Client: The target is a MalT-like TPR region domain-containing protein from Pseudomonadota.

Target sequence: MTPPSLQMDDAVYERLNKLCEAGNQAVAEKRFDAAVTCFNDAWEWVPEPKKDWEASTWILTAIGDCYFRLRDLKSARPVLEYALRCPGGPGNAFVHLRLGQVLLDLGERDAAADELMHAYKGGGAELFAEDDPKYLAFLATRAQL

Starting antibody Fv, numbered sequentially along each chain: VH: EVQLQQSGAELVKAGASVKLSCPASGLFFRLYSSHWVKQRPEQGLEWIGRIIHLRGITKFDPKFQGKATITADTSSNTAYLQLSSLTSEDTAVYYCARRDGNSFAYWGQGTTLTVSS VL: DIQMTQSSSSFSVSLGDRVTITCKATEDIYKSVAWYQQKPGSAPRLLISGASTLRTGVPSRFSGSGSGKDYTLSITSLQTEDVATYYCQQAYDYPVTFGGGTKLEIK

Modelled complex:
């Protein structure tokens, strides 16, 4: 049984979902600035301690993805790094993919290779298919796939 | 654990500006936000606005647009509230607070601002 | 903007009383209501979040209820330390808004 202090209030959970649905709609419409606003508002609703919620992982991943698509790599990095410290973050192939891509584009090549390898182990080459082929090509120079 | 230790009382002349600070303890300051709340003597609570620290993204109650500026310095883990063109209406206690779900669970002790002629 | 209205600015109370404070929102806020206690010279103290969730360390004589636009804070068996001003608050939508406050005064 989960202690009562770890259960999310229904009203908070419902509001988080509504804000994230709006953010996802904005992403689908390629309005990434609007999506960031929605997901940042959702992040405000996450109860303390934020690091203990699965919702933190998917909200921060969404924020980091939006910053990556906006090419705000310096903002994307800390968000994705924190997502890896939340439940379901470690080993999440998509989080590792986006962090690895951000790190490579920032010039952090060794760290990028490590993160991209975690992504590859979890999702294979298919995980990379919708993005610039340079990321999988880079990984291939560092590891036998 | 968040602890918010606000700057001390200020006495400032009308027409001037003031910058109030809210240093925070605890990890991950840049991933949090700071909220500011005003309380005039013997009156209720008014939300001023908030800042998301990482990118400095702000929202304000429209009543404070042009009056208040909110900033954050992630190197010193401090949020700031600047008030401009001070008048007697700005005499109040100013609180910083941290959001916890649908409420504010953590409050600073408040900074008293007195605006003199 | 969502406005929060507390119907009474003050109550005259006696120790041991049951006190009920109401708060009305201009729109449905889906139980996203907080209640605060404030004593002179101190910051507000969060008592209730999510309309009915009692915060850690708050005496069980405090309770909250409501839905839609209408919310209530109740104090059973009022104690001397409960003499304070009480505020409701919504943070469902920005701007965050507070009720006008209800001051409890001893008869």
């Amino acid at each position: 049984m989960t202690p009562p202090s770890l259960q999310m209030d229904d009203a908070v959970y419902e509001r988080l979902n509504k804000l994230c649905e709006a953010g996802n709609q904005a992403v689908a419409e390629k309005r990434f600035d609007a999506a960031v606003t929605c997901f940042n508002d959702a992040w405000e609703w996450v109860p303390e301690p934020k690091k203990d919620w699965e919702a933190s992982t998917w909200i921060l991943t969404a924020i980091g993805d939006c910053y990556f698509r906006l090419r705000d790599l310096k903002s994307a990095r800390p968000v994705l790094e924190y997502a890896l410290r939340c439940p379901g973050g470690p080993g999440n192939a998509f989080v590792h993919l986006r962090l690895g891509q951000v790190l490579l584009d920032l010039g952090e090549r060794d760290a990028a290779a490590d993160e991209l390898m975690h992504a590859y182990k979890g999702g294979g080459a298919e995980l990379f298919a919708e993005d610039d082929p340079k990321y999988l090509a880079f990984l291939a120079t560092r590891a036998q796939l | 654990e968040v602890q918010l230790q606000q700057s001390g009382a200020e006495l400032v002349k009308a027409g001037a500006s003031v910058k109030l600070s809210c240093p925070a303890s605890g990890l991950f300051f840049r991933l949090y936000s700071s909220h500011w709340v005003k309380q005039r003597p013997e009156q209720g609570l008014e939300w001023i606005g908030r800042i998301i620290h990482l990118r400095g993204i702000t929202k304000f109650d429209p009543k404070f647009q042009g009056k208040a500026t909110i900033t954050a310095d992630t190197s010193s883990n401090t949020a700031y509230l600047q008030l401009s063109s001070l008048t007697s209406e700005d005499t109040a206690v100013y609180y910083c607070a941290r959001r916890d779900g649908n409420s504010f669970a953590y409050w600073g002790q408040g900074t008293t601002l007195t605006v003199s002629s | 903007d969502i406005q929060m209205t507390q119907s009474s600015s003050s109550f005259s109370v006696s120790l041991g009383d049951r006190v009920t404070i109401t708060c009305k929102a201009t729109e449905d806020i889906y139980k996203s209501v907080a209640w605060y206690q404030q004593k002179p010279g101190s910051a507000p103290r969060l008592l209730i979040s999510g309309a009915s969730t009692l915060r850690t360390g708050v005496p069980s004589r405090f309770s909250g209820s409501g839905s839609g636009k209408d919310y209530t804070l109740s104090i059973t068996s009022l104690q001397t330390e409960d003499v304070a001003t009480y505020y409701c608050q919504q943070a469902y939508d920005y701007p965050v808004t507070f009720g006008g406050g209800t001051k409890l005064e001893i008869k």

Consultant: All the structures and binding outcomes here are predictions from modeled complexes, not measurements.

Client: The first trial is VH L54Q, in CDR-H2. What happens?

Consultant: It is predicted to be very harmful. Leu54 rests against Ser75 in a target helix, and with glutamine the model cannot place the antibody reliably. This spot may prefer a nonpolar side chain, so leucine stays.

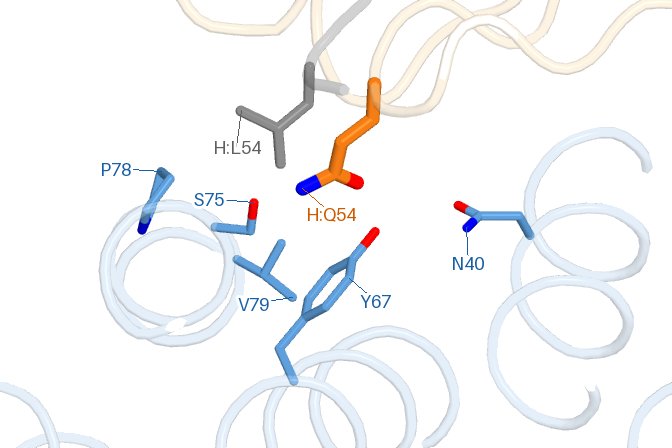
VH L54Q near target Tyr67 and Ser75, with the old side chain gray, the new one orange and target residues blue. In every panel, a dashed line is a polar contact in that particular model; the discussion ignores those that don't recur across predictions.

Client: What about VH R55K/D100W?

Consultant: That pair is far less likely to bind, by the model. Arg55 lies against target Tyr67 and forms a salt bridge with Asp72, while Asp100 in CDR-H3 hydrogen-bonds to the backbone of target Glu48. No dependable complex emerges, and either change could be responsible.

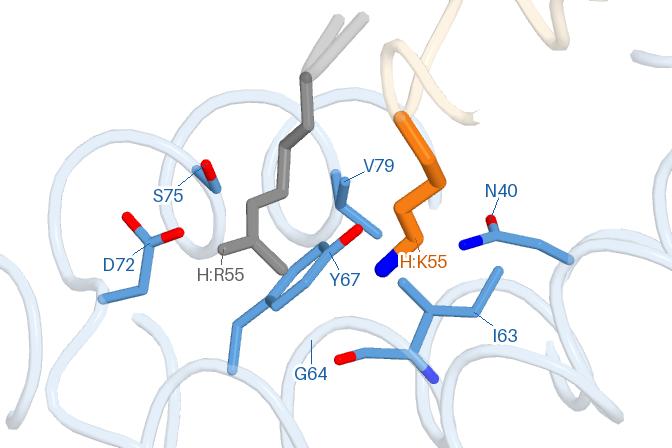
VH R55K, laid onto the earlier design's pose, near target Tyr67 and Asp72.

Client: And VH I52L/R99K?

Consultant: The prediction is severe harm. Ile52 in CDR-H2 contacts target Asn40, and Arg99 in CDR-H3 lies against target Glu44 and Trp45. Both changes are conservative, yet together they leave the binding position uncertain.

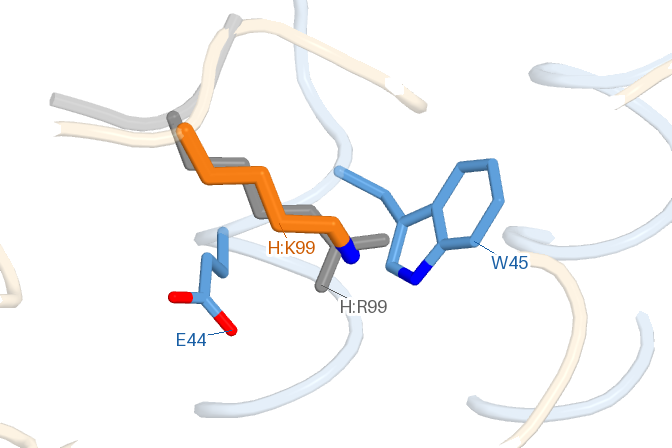
VH R99K beside target Glu44 and Trp45.

Client: How does VH L31P fare, in CDR-H1?

Consultant: Binding becomes much less likely, by the model. Leu31 nestles against target Val79 and Tyr82, and its backbone hydrogen-bonds to Trp43. Proline lacks a backbone NH and restricts the loop, which may explain why no convincing fit is found.

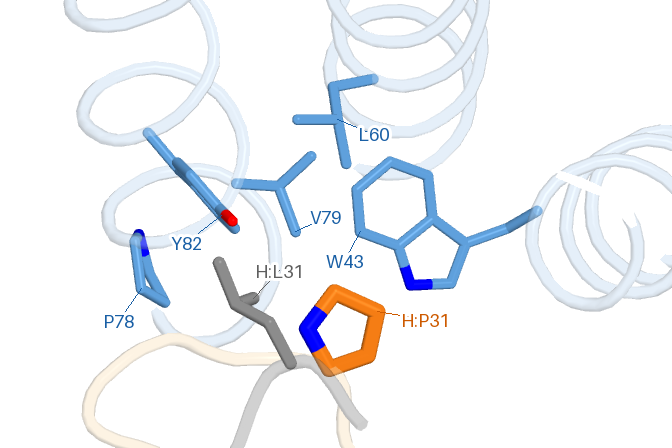
VH L31P near target Trp43, Val79 and Tyr82.

Client: Next is VH F28R/VL S32R.

Consultant: This is predicted to be very harmful. VH Phe28 leans on target Tyr82 and Arg85, while VL Ser32 grazes target Ala11 and Trp45. The variant has no trustworthy placement. A positive charge near Arg85 could be repelled, but the two changes cannot be separated.

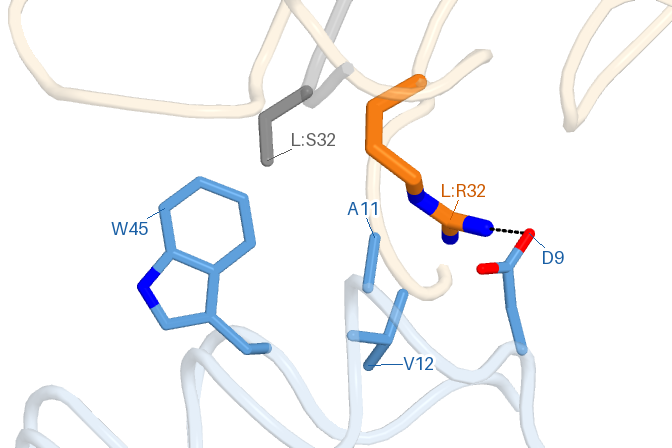
VL S32R near target Ala11 and Trp45.

Client: What does VH R55K/K59N do?

Consultant: It is predicted to be helpful, and becomes the current lead. Lys55 keeps arginine's contact with target Tyr67 and its salt bridge to Asp72. Asn59 gives up lysine's bridge to target Asp41 and finds no lasting partner. These contacts do not explain the gain, and neither change earns sole credit. Lysine's acceptance here does cast suspicion on D100W in the earlier pair.

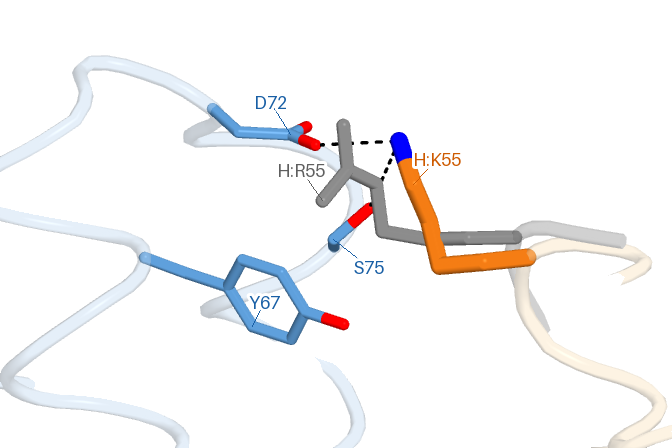
VH R55K beside target Tyr67 and Asp72.

Client: On that lead, what about VH R99Y?

Consultant: By the model, it is far less likely to bind. Arg99's contacts with target Glu44 and Trp45 give way to an unresolved arrangement. A long, positive side chain plausibly suits that acidic and aromatic pair, though the earlier lysine variant hints that charge may not suffice.

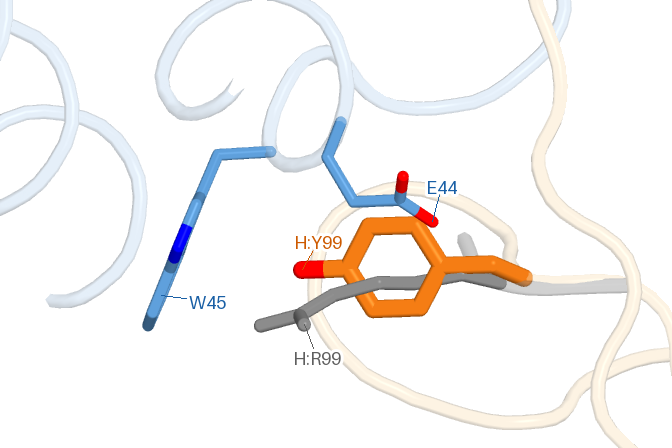
VH R99Y, laid onto the earlier design's pose, near target Glu44 and Trp45.

Client: And VH D100Q/VL Y92W?

Consultant: Great harm is predicted, with no reliable complex. VH Asp100 normally holds the target's Glu48 loop. VL Tyr92, in CDR-L3, lies against target Arg15 and Trp45 and hydrogen-bonds to Arg15 through its backbone. Both replacements are larger, and either might disturb the fit.

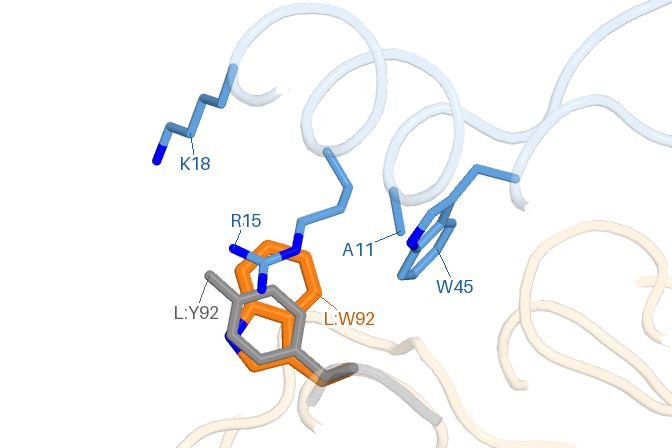
VL Y92W near target Arg15 and Trp45.

Client: How about VH I52Y?

Consultant: The design is far more likely to bind, by the model, so this is now the current lead. Tyr52 contacts target Asn40, just as isoleucine does. Its broad ring may cover that part of the helix better, but no new partner accounts for the gain.

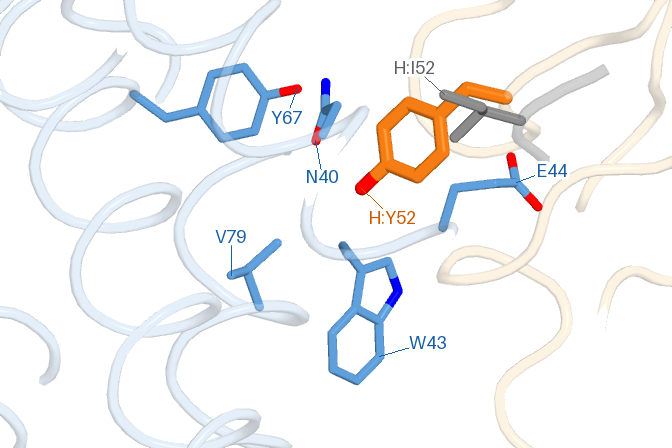
VH I52Y near target Asn40, Trp43 and Tyr67.

Client: What comes of VH L31F?

Consultant: It is predicted to be harmful. Phenylalanine keeps leucine's backbone bond to target Trp43 and its contacts with Val79 and Tyr82, and also reaches Pro78. The site seems to suit leucine's size and shape better than a rigid ring, so Leu31 remains.

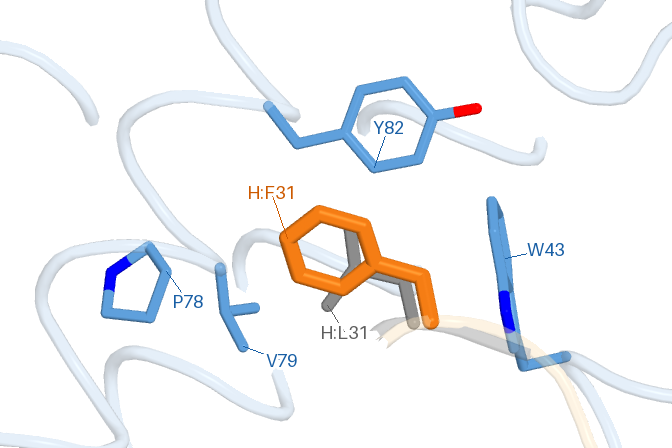
VH L31F among target Trp43, Pro78, Val79 and Tyr82.

Client: Then VL A91V, in CDR-L3?

Consultant: That change is predicted to be helpful and joins the current lead. Both alanine and valine only brush target Trp45. Meanwhile, VH Tyr106 loses contact with target Glu48, and VL Tyr92 with Trp45. The contacts offer no explanation, though valine might help shape the loop.

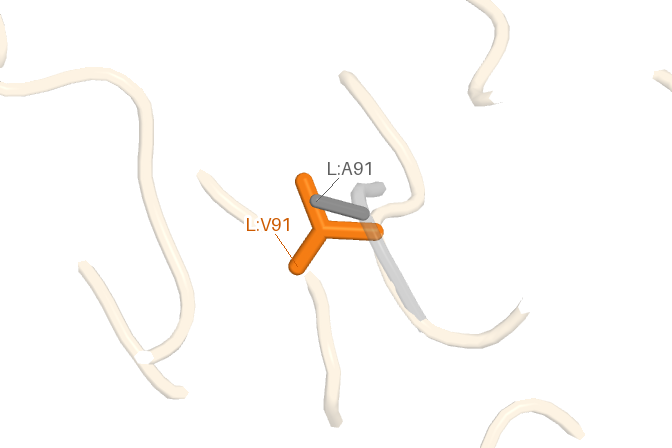
VL A91V, with no target residue close enough to be drawn.

Client: What about VL S32Y, in CDR-L1?

Consultant: The model makes it less likely to bind. Serine only skims target Trp45, whereas tyrosine presses against Trp45 and Ala11 and hydrogen-bonds to the Ala11 backbone. The extra contacts bring no benefit, perhaps because bulk is awkward here. Serine stays.

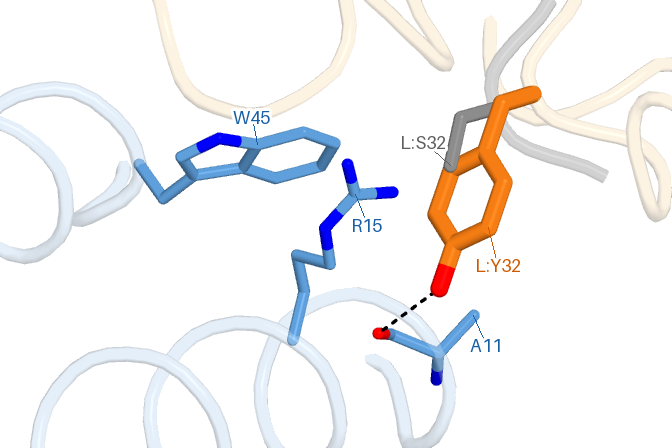
VL S32Y near target Ala11 and Trp45.

Client: And VH D100Q alone?

Consultant: It is predicted to be very harmful, leaving no credible fit. Aspartate's short reach may be what positions its hydrogen bond to the target's Glu48 backbone. That would be consistent with both earlier variants carrying larger residues here, and it leaves VL Y92W unjudged.

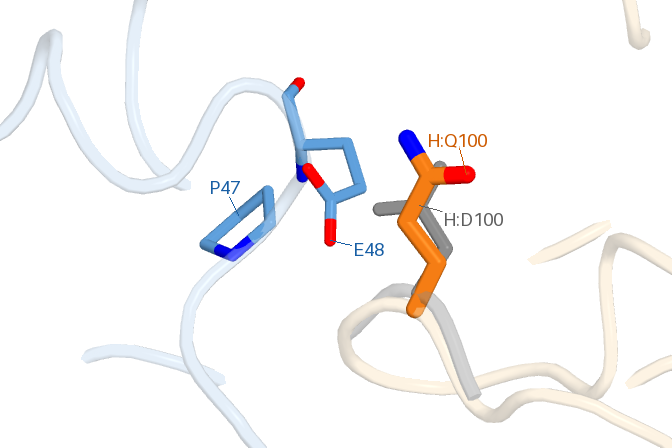
VH D100Q beside target Pro47 and Glu48.

Client: How does VH N102A do, in CDR-H3?

Consultant: It is predicted to be harmless, with no real gain, so the current lead stands. Asparagine contacts target Val12, while alanine just grazes Val12 and Trp45. Elsewhere, VL Thr53 gains a hydrogen bond to target Asp9, which might offset the loss.

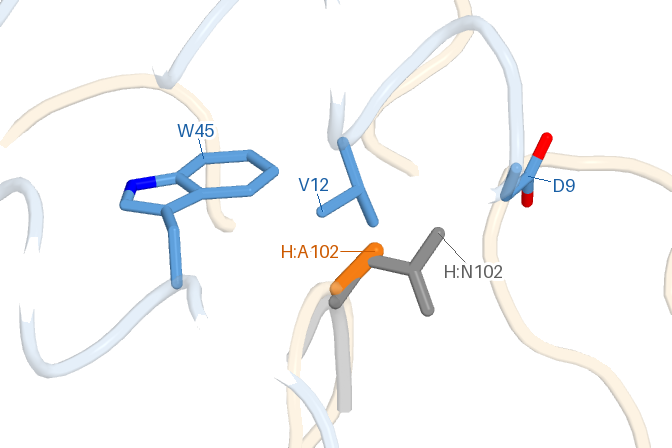
VH N102A near target Asp9, Val12 and Trp45.

Client: What about VH F28L/VL Y92F?

Consultant: Binding is about as likely as before, by the model, and neither change is kept. VH Leu28 retains target Tyr82 but loses Arg85. VL Phe92 preserves both the contact and the backbone bond with target Arg15, suggesting that tyrosine's hydroxyl is dispensable.

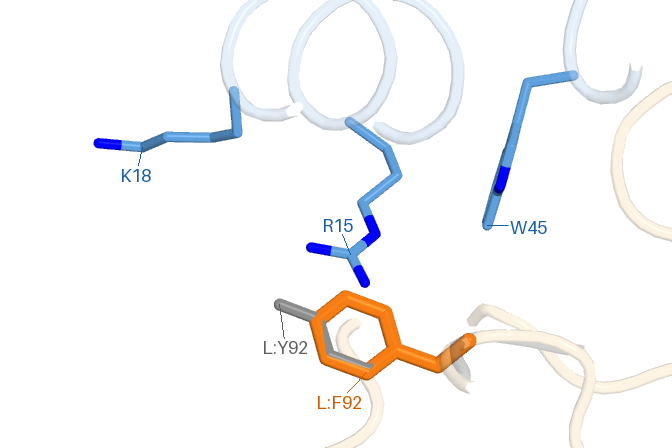
VL Y92F near target Arg15 and Lys18.

Client: And VH Y52I/R99P?

Consultant: The pair is predicted to be very harmful, with no settled placement. It removes the favored tyrosine at target Asn40 and the arginine at target Glu44 and Trp45. Proline may also distort CDR-H3, but each change's share is unknown.

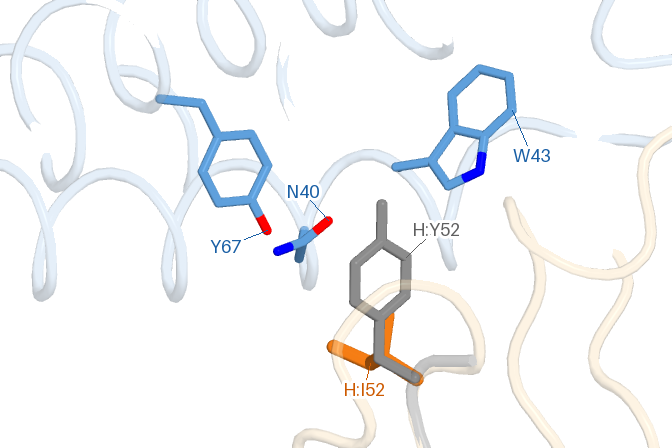
VH Y52I near target Asn40, Trp43 and Tyr67.

Client: What does VL Y94S do, in CDR-L3?

Consultant: It is predicted to be harmless but no better, so tyrosine stays. Serine loses tyrosine's hydrogen bond to target Glu44 and makes no consistent contact. Other partners of Glu44, such as VH His35, may make that bond expendable.

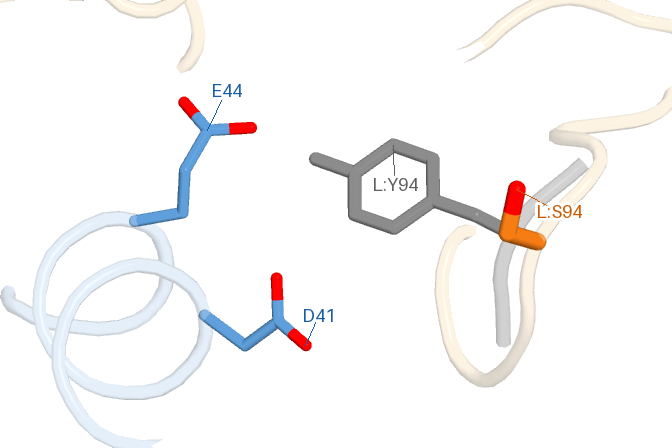
VL Y94S near target Asp41 and Glu44.

Client: Which design comes out best overall?

Consultant: The one carrying VH I52Y/R55K/K59N and VL A91V. By the model, it is far more likely to bind than the start, and its interface is confidently predicted.

Final sequence: VH: EVQLQQSGAELVKAGASVKLSCPASGLFFRLYSSHWVKQRPEQGLEWIGRIYHLKGITNFDPKFQGKATITADTSSNTAYLQLSSLTSEDTAVYYCARRDGNSFAYWGQGTTLTVSS VL: DIQMTQSSSSFSVSLGDRVTITCKATEDIYKSVAWYQQKPGSAPRLLISGASTLRTGVPSRFSGSGSGKDYTLSITSLQTEDVATYYCQQVYDYPVTFGGGTKLEIK

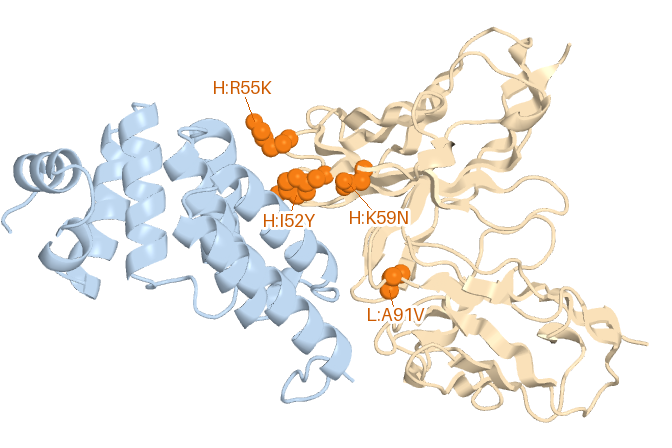
The final complex, with the target pale blue, the binder pale orange and side chains that differ from the start as orange spheres.

Client: So what does this target want from a binder?

Consultant: The predictions favor tyrosine at VH 52 against target Asn40, arginine at VH 99 against Glu44 and Trp45, and aspartate at VH 100 for the Glu48 backbone. They favor leucine at VH 31 against target Val79 and Tyr82, and at VH 54 against Ser75. Valine is preferred to alanine at VL 91.

The modeled interface also pairs opposite charges: VH Lys55 with target Asp72, VH Arg50 with target Asp41 and Glu44, and VL Asp93 with target Arg15. VH Tyr32 and His35 hydrogen-bond to target Glu48 and Glu44, respectively. Of these five binder positions, only VH 55 is varied in the trials.

There appears to be latitude at VH 102 and VL 94, and for leucine at VH 28 together with phenylalanine at VL 92. The predictions argue against proline or phenylalanine at VH 31, glutamine at VH 54 or 100, and tyrosine at VH 99 or VL 32, even where a larger side chain adds contacts.